The target is an Smr/MutS family protein from an unclassified Acidocella.

Target sequence: ALEGAPAGLDKATWAKFRTQKIRAEARLDLHGHTATHAHAEVRRFLEAAHDLHMRCVEIITGQGEVIARELPHWLNAPGLRPLILAISHPHARNRGAVRVLLRRIRA

Starting binder sequence: DEYEFVFNDELREDNPEIFEAFIEYYRENSRTRRSIRIGRNEFGEPVVYFEDEEDLEEAMELFLIFEELVEEEEEEEEQ

All structures and all verdicts on binding here come from computation, not experiment.

## Candidate 1

What does E4R+F5K+M60D+I65S do to the starting binder? The predicted effect is negative. Three hydrophobic side chains, in the first strand and second helix, become charged or polar. Neither version settles into a reliable pose, so there are no contacts to explain the difference. The starting design remains the parent.

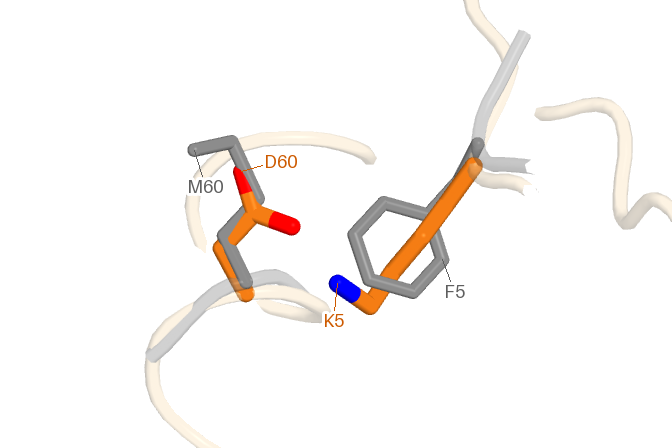
M60D and F5K, with the old binder laid onto the new pose, old side chains in gray and new in orange; target residues, blue in these close-ups, are too distant to appear. Dashes in these pictures mark polar contacts in a single prediction; only those that persist from model to model count as bonds in the text.

## Candidate 2

How does F5V+N8D+E10S, in the first strand and the following loop, compare? It is inferior by the score. The binder loses an aromatic ring and shifts a negative charge along the loop, but its placement on the target is still too uncertain to interpret. The parent stays.

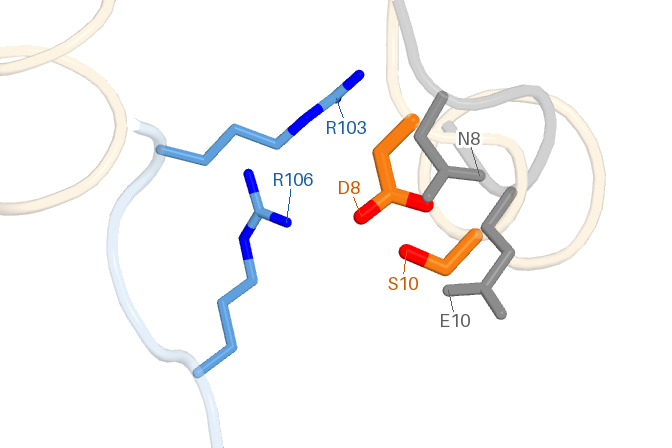
N8D and E10S near target R103 and R106, with the old binder laid onto the new pose.

## Candidate 3

What about N8I+E58D+F63M? This is predicted to strengthen binding greatly, and a well-defined pose appears. In the loop, I8 nestles against target R81, I84, A86 and I87 and forms a backbone hydrogen bond with target L85. From the second helix, M63 rests on target L85 and L101, while D58 makes no lasting contact.

The two hydrophobic side chains plausibly anchor loop and helix to the same patch, though neither is tested alone. This becomes the parent.

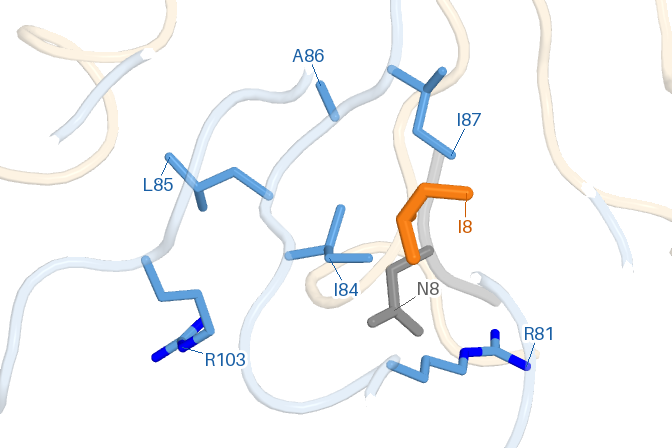
N8I among target R81, I84, L85, A86, I87 and R103.

## Candidate 4

Where does D9S+Y25F+E45N+E68D take the design? The predicted effect is positive. Loop position 9 gives up a salt bridge with target R103 for packing and a backbone hydrogen bond with target L85. In the first helix, F25 lies against target P6 and L9, whereas tyrosine only grazed the target. On the third strand, N45 replaces a salt bridge to target R81 with a hydrogen bond to target N76. D68 keeps the bridge to target R104.

Closer backbone pairing and nonpolar contact may outweigh the lost charge pairs. All four substitutions carry forward.

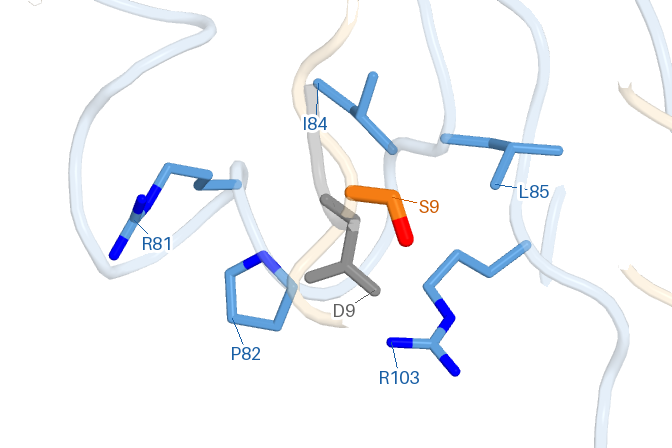
D9S beside target R81, I84, L85 and R103.

## Candidate 5

Does V6I+I8L+F25Y+V70I make a difference? The predicted effect is neutral. I6 pairs with target I87 as valine does. L8 keeps the backbone bond to target L85 but no longer packs against that residue or target R81. Y25 shifts from target L9 toward A5, and I70 reaches target L2. These mild exchanges seem tolerated together, and the parent is retained.

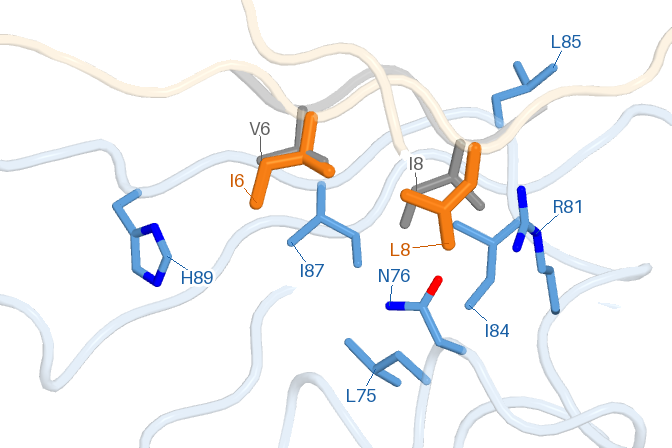
I8L and V6I near target R81, I84, L85 and I87.

## Candidate 6

What happens with E28R+E67L, one substitution in each helix? It is predicted to weaken binding. Position 28 only skims the target either way. E67, however, forms salt bridges with target R55 and R103 and a hydrogen bond to the backbone of target R104. Leucine keeps only the packing on target L85. Removing a carboxylate from among these arginines is the likely cost, and the parent stands.

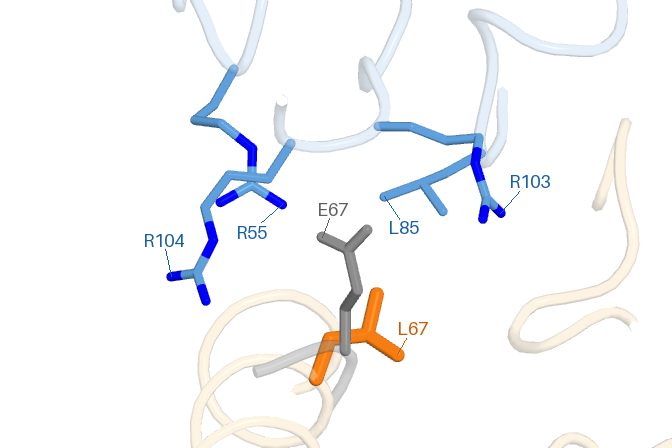
E67L facing target R55, L85, R103 and R104.

## Candidate 7

How does E17Q+F25Y+F43L+L64F fare? It is level with the parent by the score. On the second helix, F64 adds target I22 and L85 to leucine's contacts with R55 and L101, but binder M60 loses its hold on target I22 and R99. Loop residue L43 loses target N76, Y25 loses target L9, and position 17 stays out of the interface. Gains and losses may cancel, and nothing is carried forward.

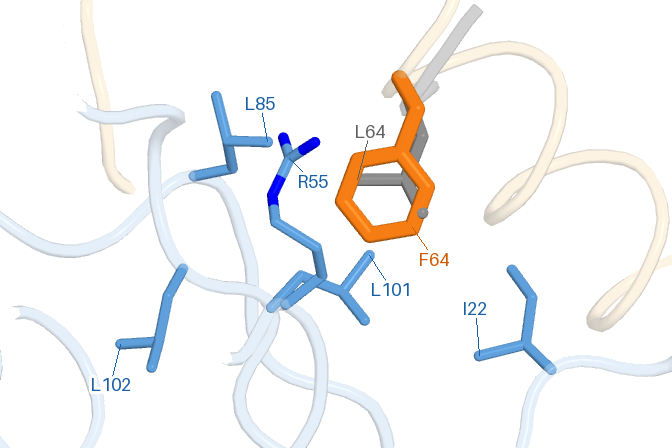
L64F among target I22, R55, L85 and L101.

## Candidate 8

And R12E+L64W? Here the predicted effect is negative. The loop substitution removes a positive charge from beside target R81, which should help, and W64 adds contact with target I22. Yet binder E61 loses its hydrogen bond to the backbone of that same residue, and binder E67 stops packing against target R103. Perhaps a site that accommodates phenylalanine is crowded by tryptophan, although R12E could also contribute. The parent is unchanged.

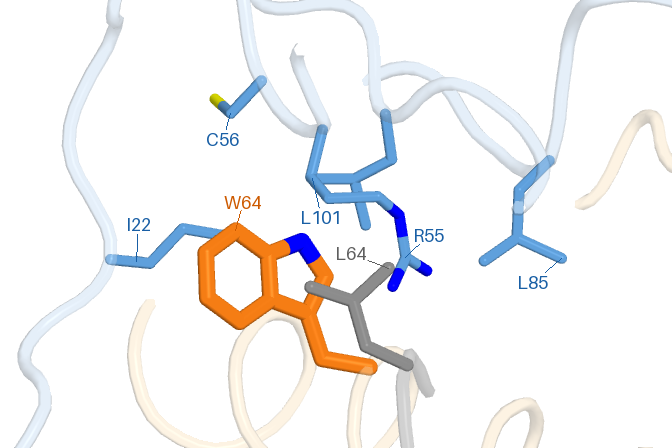
L64W next to target I22, R55, L85 and L101.

## Candidate 9

What comes of L56S+E61K+E67D, all on the second helix? Predicted binding is essentially unchanged. S56 hydrogen-bonds to target S88 where leucine packs against it. K61 reaches the backbone of target F17, R18 and Q20, whose carbonyls suit its positive charge. The shorter D67 keeps the salt bridge to target R55 but loses target R103. The new hydrogen bonds may offset that loss, and the parent stays in place.

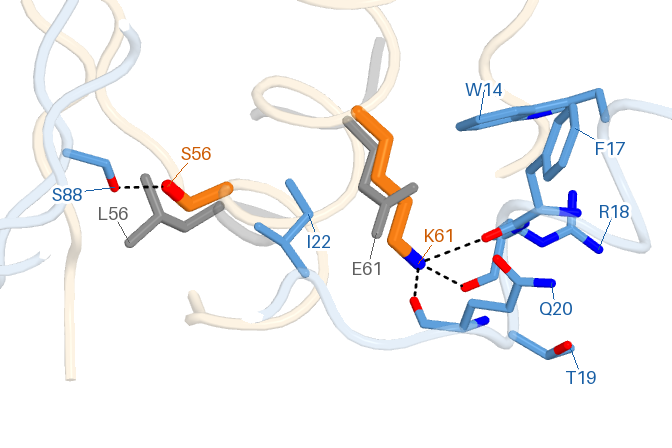
E61K and L56S with target W14, F17, R18, Q20, I22 and S88.

## Candidate 10

How does S30T+F66V+E71D+E73M rank? It is inferior by the score. On the second helix, F66 rests against target P6, whereas the smaller valine only brushes target L9. D71 keeps the salt bridge to target R104 and adds one to R106, while positions 30 and 73 contribute little either way. Binder N29, D58 and E61 also lose packing at target L9 or F17. Thinner nonpolar contact may explain the result, and the candidate is dropped.

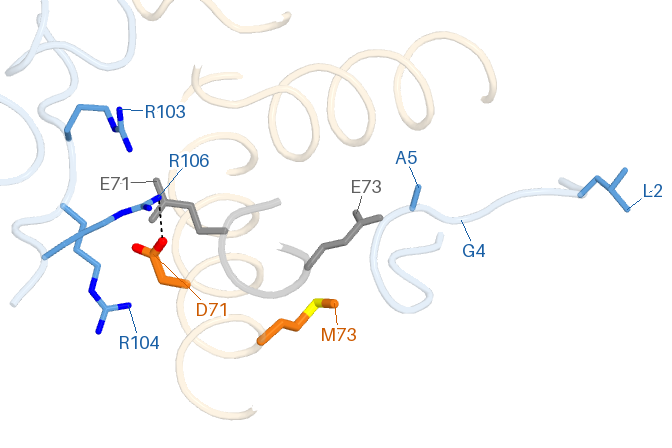
E71D and E73M with target L2, G4, A5, R103, R104 and R106.

## Candidate 11

What does F25M+T32S, in the first helix and the following loop, do? It is predicted to strengthen binding. The contacts do not show why: M25 keeps target P6 but loses L9, position 32 has no persistent partner before or after, and binder D58 leaves target F17. Flexible methionine might let the binder settle more comfortably, but that is conjecture. This is the new parent.

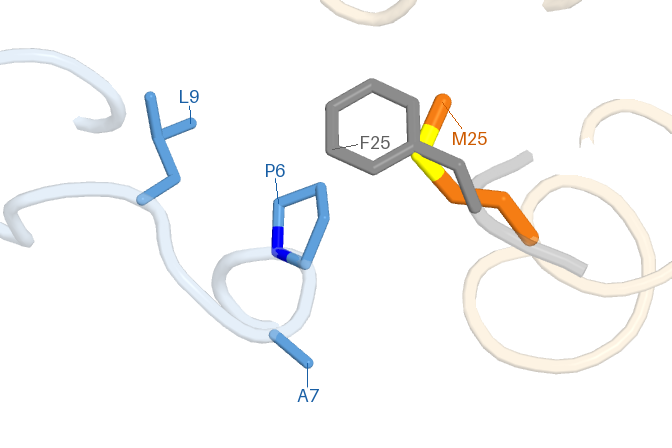
F25M beside target P6, A7 and L9.

## Candidate 12

What follows from M25F+M63F+E67D+L69M? The predicted effect is negative. The restored F25 finds no stable contact, although M69 now touches target P6. F63 keeps target L85 but trades L101 for A86. D67 no longer packs against target R103 and R104, and binder E71 loses its salt bridges to both. Either the rigid ring at 63 or the shorter acid could unsettle the helix. The parent is kept.

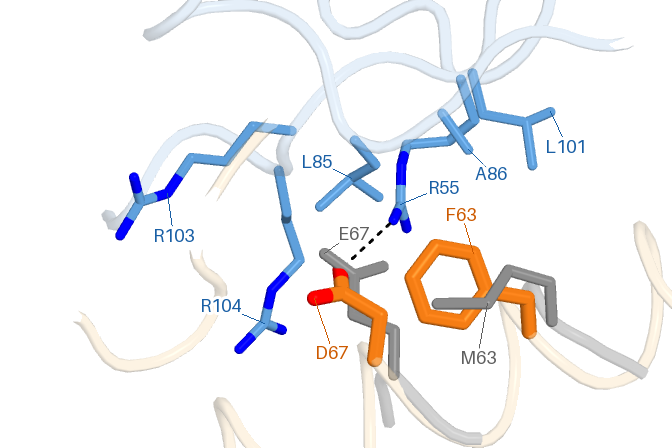
E67D and M63F with target R55, L85, A86, L101, R103 and R104.

## Candidate 13

What is the effect of D58N+E67R on the second helix? It is predicted to weaken binding sharply. R67 still packs against target L85, R103 and R104, but it puts a positive charge beside target R55 in place of a salt bridge. Binder D68 loses its bridge to target R104 as well. Repulsion is the likeliest cause, though N58 also gives up the contacts that D58 now makes with target A1 and L2. Neither substitution is kept.

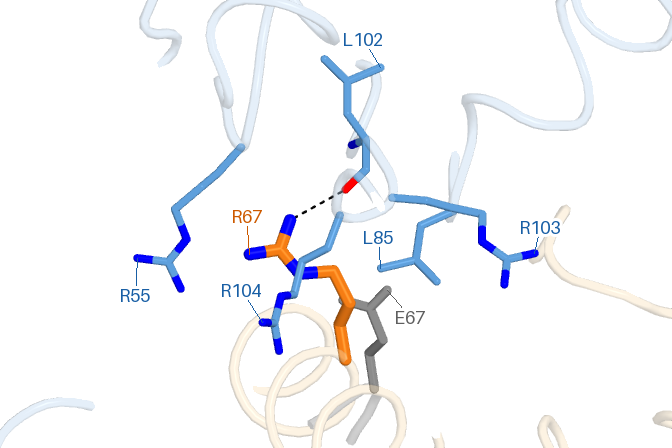
E67R amid target R55, L85, L102, R103 and R104.

## Candidate 14

Where does N45E+E61F+E71I land? It is inferior to the parent by the score. E45 makes a salt bridge with target R81 but loses the hydrogen bond to target N76. F61 lies against target F17, Q20 and I22, yet its ring cannot hydrogen-bond to the I22 backbone as glutamate does. I71 forfeits salt bridges with target R103 and R104. Added hydrophobic surface apparently fails to repay these polar contacts, so the parent stays.

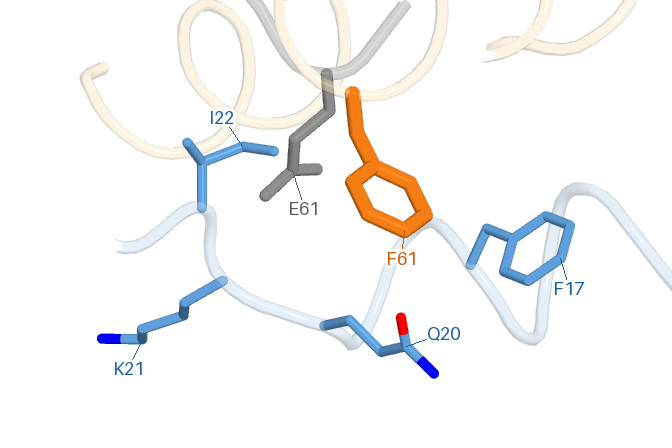
E61F against target F17, Q20, K21 and I22.

## Candidate 15

How about S9D+E10K+S30G+E67D? The predicted effect is negative. D9 regains its salt bridge with target R103 and keeps the backbone pairing, but K10 loses the bridge that glutamate makes to target R81. Position 30 stays marginal. D67 gives up packing on target R103 and R104, and binder D68 and E71 lose their bridges to R104. The loss of these charge pairs may dominate, and the candidate is set aside.

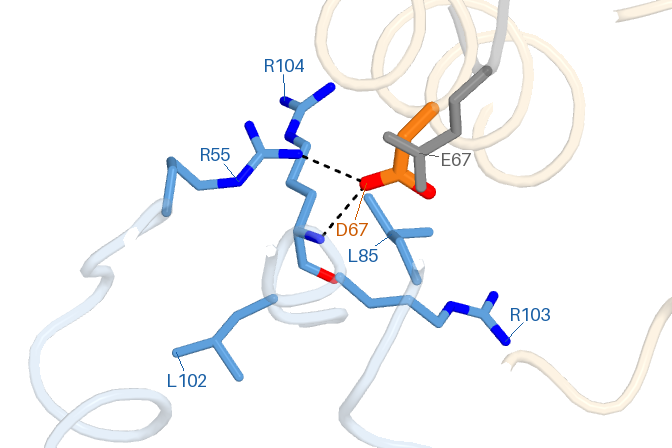
E67D near target R55, L85, R103 and R104.

## Candidate 16

What does F5E+E42I+M63I+L69N bring? It is far inferior by the score, and the pose shifts. E5 loses phenylalanine's packing on target A86. Its strand neighbors, binder E4 and V6, lose their backbone hydrogen bonds to target H89 and I87. By contrast, I63 retains target L85 and L101, I42 stays peripheral, and N69 touches target P6.

A charge at position 5 may disrupt the strand pairing, though the other substitutions cannot be cleared. The parent remains.

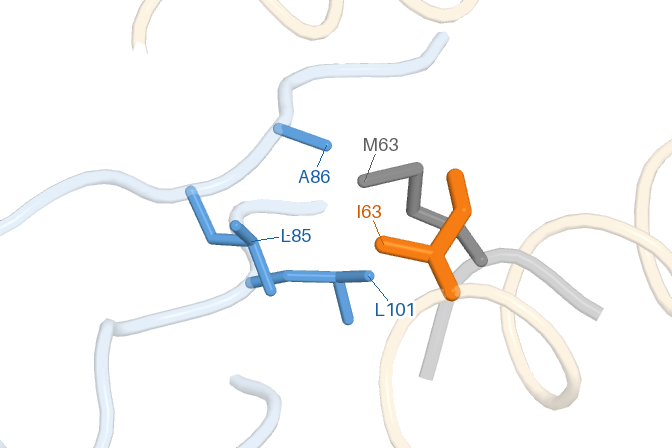
M63I beside target L85, A86 and L101.

## Candidate 17

Does V6I+E67D+E72D change the picture? It is predicted to weaken binding. I6 preserves the pairing with target I87, and D72 gains a salt bridge to target R104. However, D67 again loses packing on target R103 and R104, and binder N45 loses its hydrogen bond to target R81. Aspartate at 67 appears in one neutral candidate and three inferior ones, which suggests that glutamate's extra reach is useful. The parent is retained.

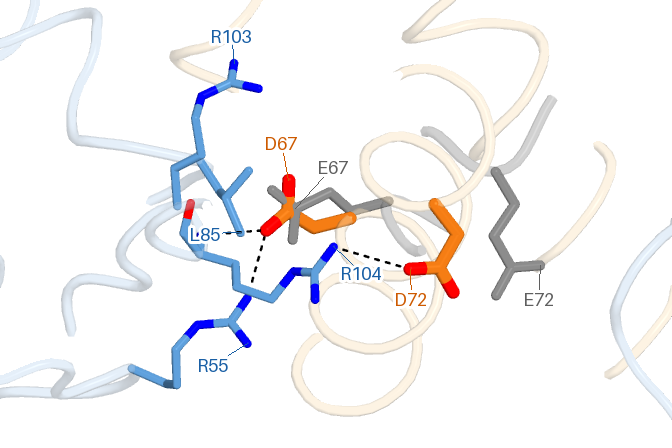
E67D and E72D with target R55, L85, R103 and R104.

## What this target wants

The best design overall is candidate 11, which is far superior to the start by the score. It carries N8I+D9S+Y25M+T32S+E45N+E58D+F63M+E68D.

Final binder sequence: DEYEFVFISELREDNPEIFEAFIEMYRENSRSRRSIRIGRNEFGNPVVYFEDEEDLEDAMELMLIFEDLVEEEEEEEEQ

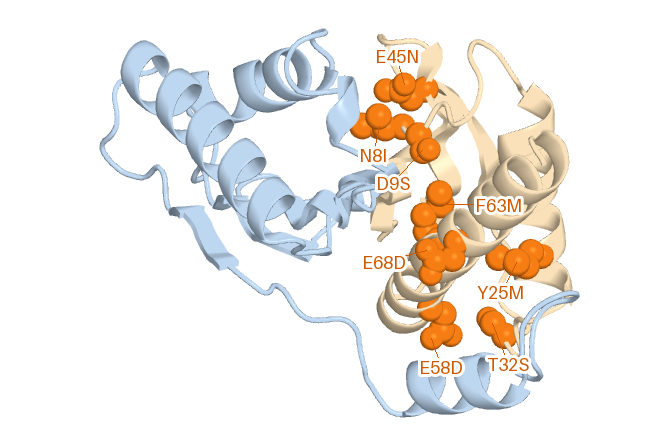
The whole final complex, with the target in pale blue, the binder in pale orange and side chains that differ from the start as orange spheres.

Because the substitutions come in groups, single-position preferences are inferences. The predictions favor backbone pairing from binder positions 4, 6, 8 and 9 to target H89, I87 and L85, supported by hydrophobic F5, V6 and I8 and a small serine at 9. Alongside, they favor moderately sized nonpolar side chains on the second helix. Binder M60, M63 and L64 cover the patch around target L85 and L101, while binder L62 and I65 meet target W14. Methionine at 25 suits target P6.

Around this core, the predictions favor acids facing the target's arginines: binder E67 at R55, D68 and E71 at R104, and E10 at R81. Side chains that can hydrogen-bond are preferred at 45 and 61.

The changes to avoid, on this computed evidence, are a positive or nonpolar residue at 67 and a charge at 5. With less certainty, the predictions also disfavor shortening E67, tryptophan at 64, and replacing the acids at 10 and 71 with basic or nonpolar side chains.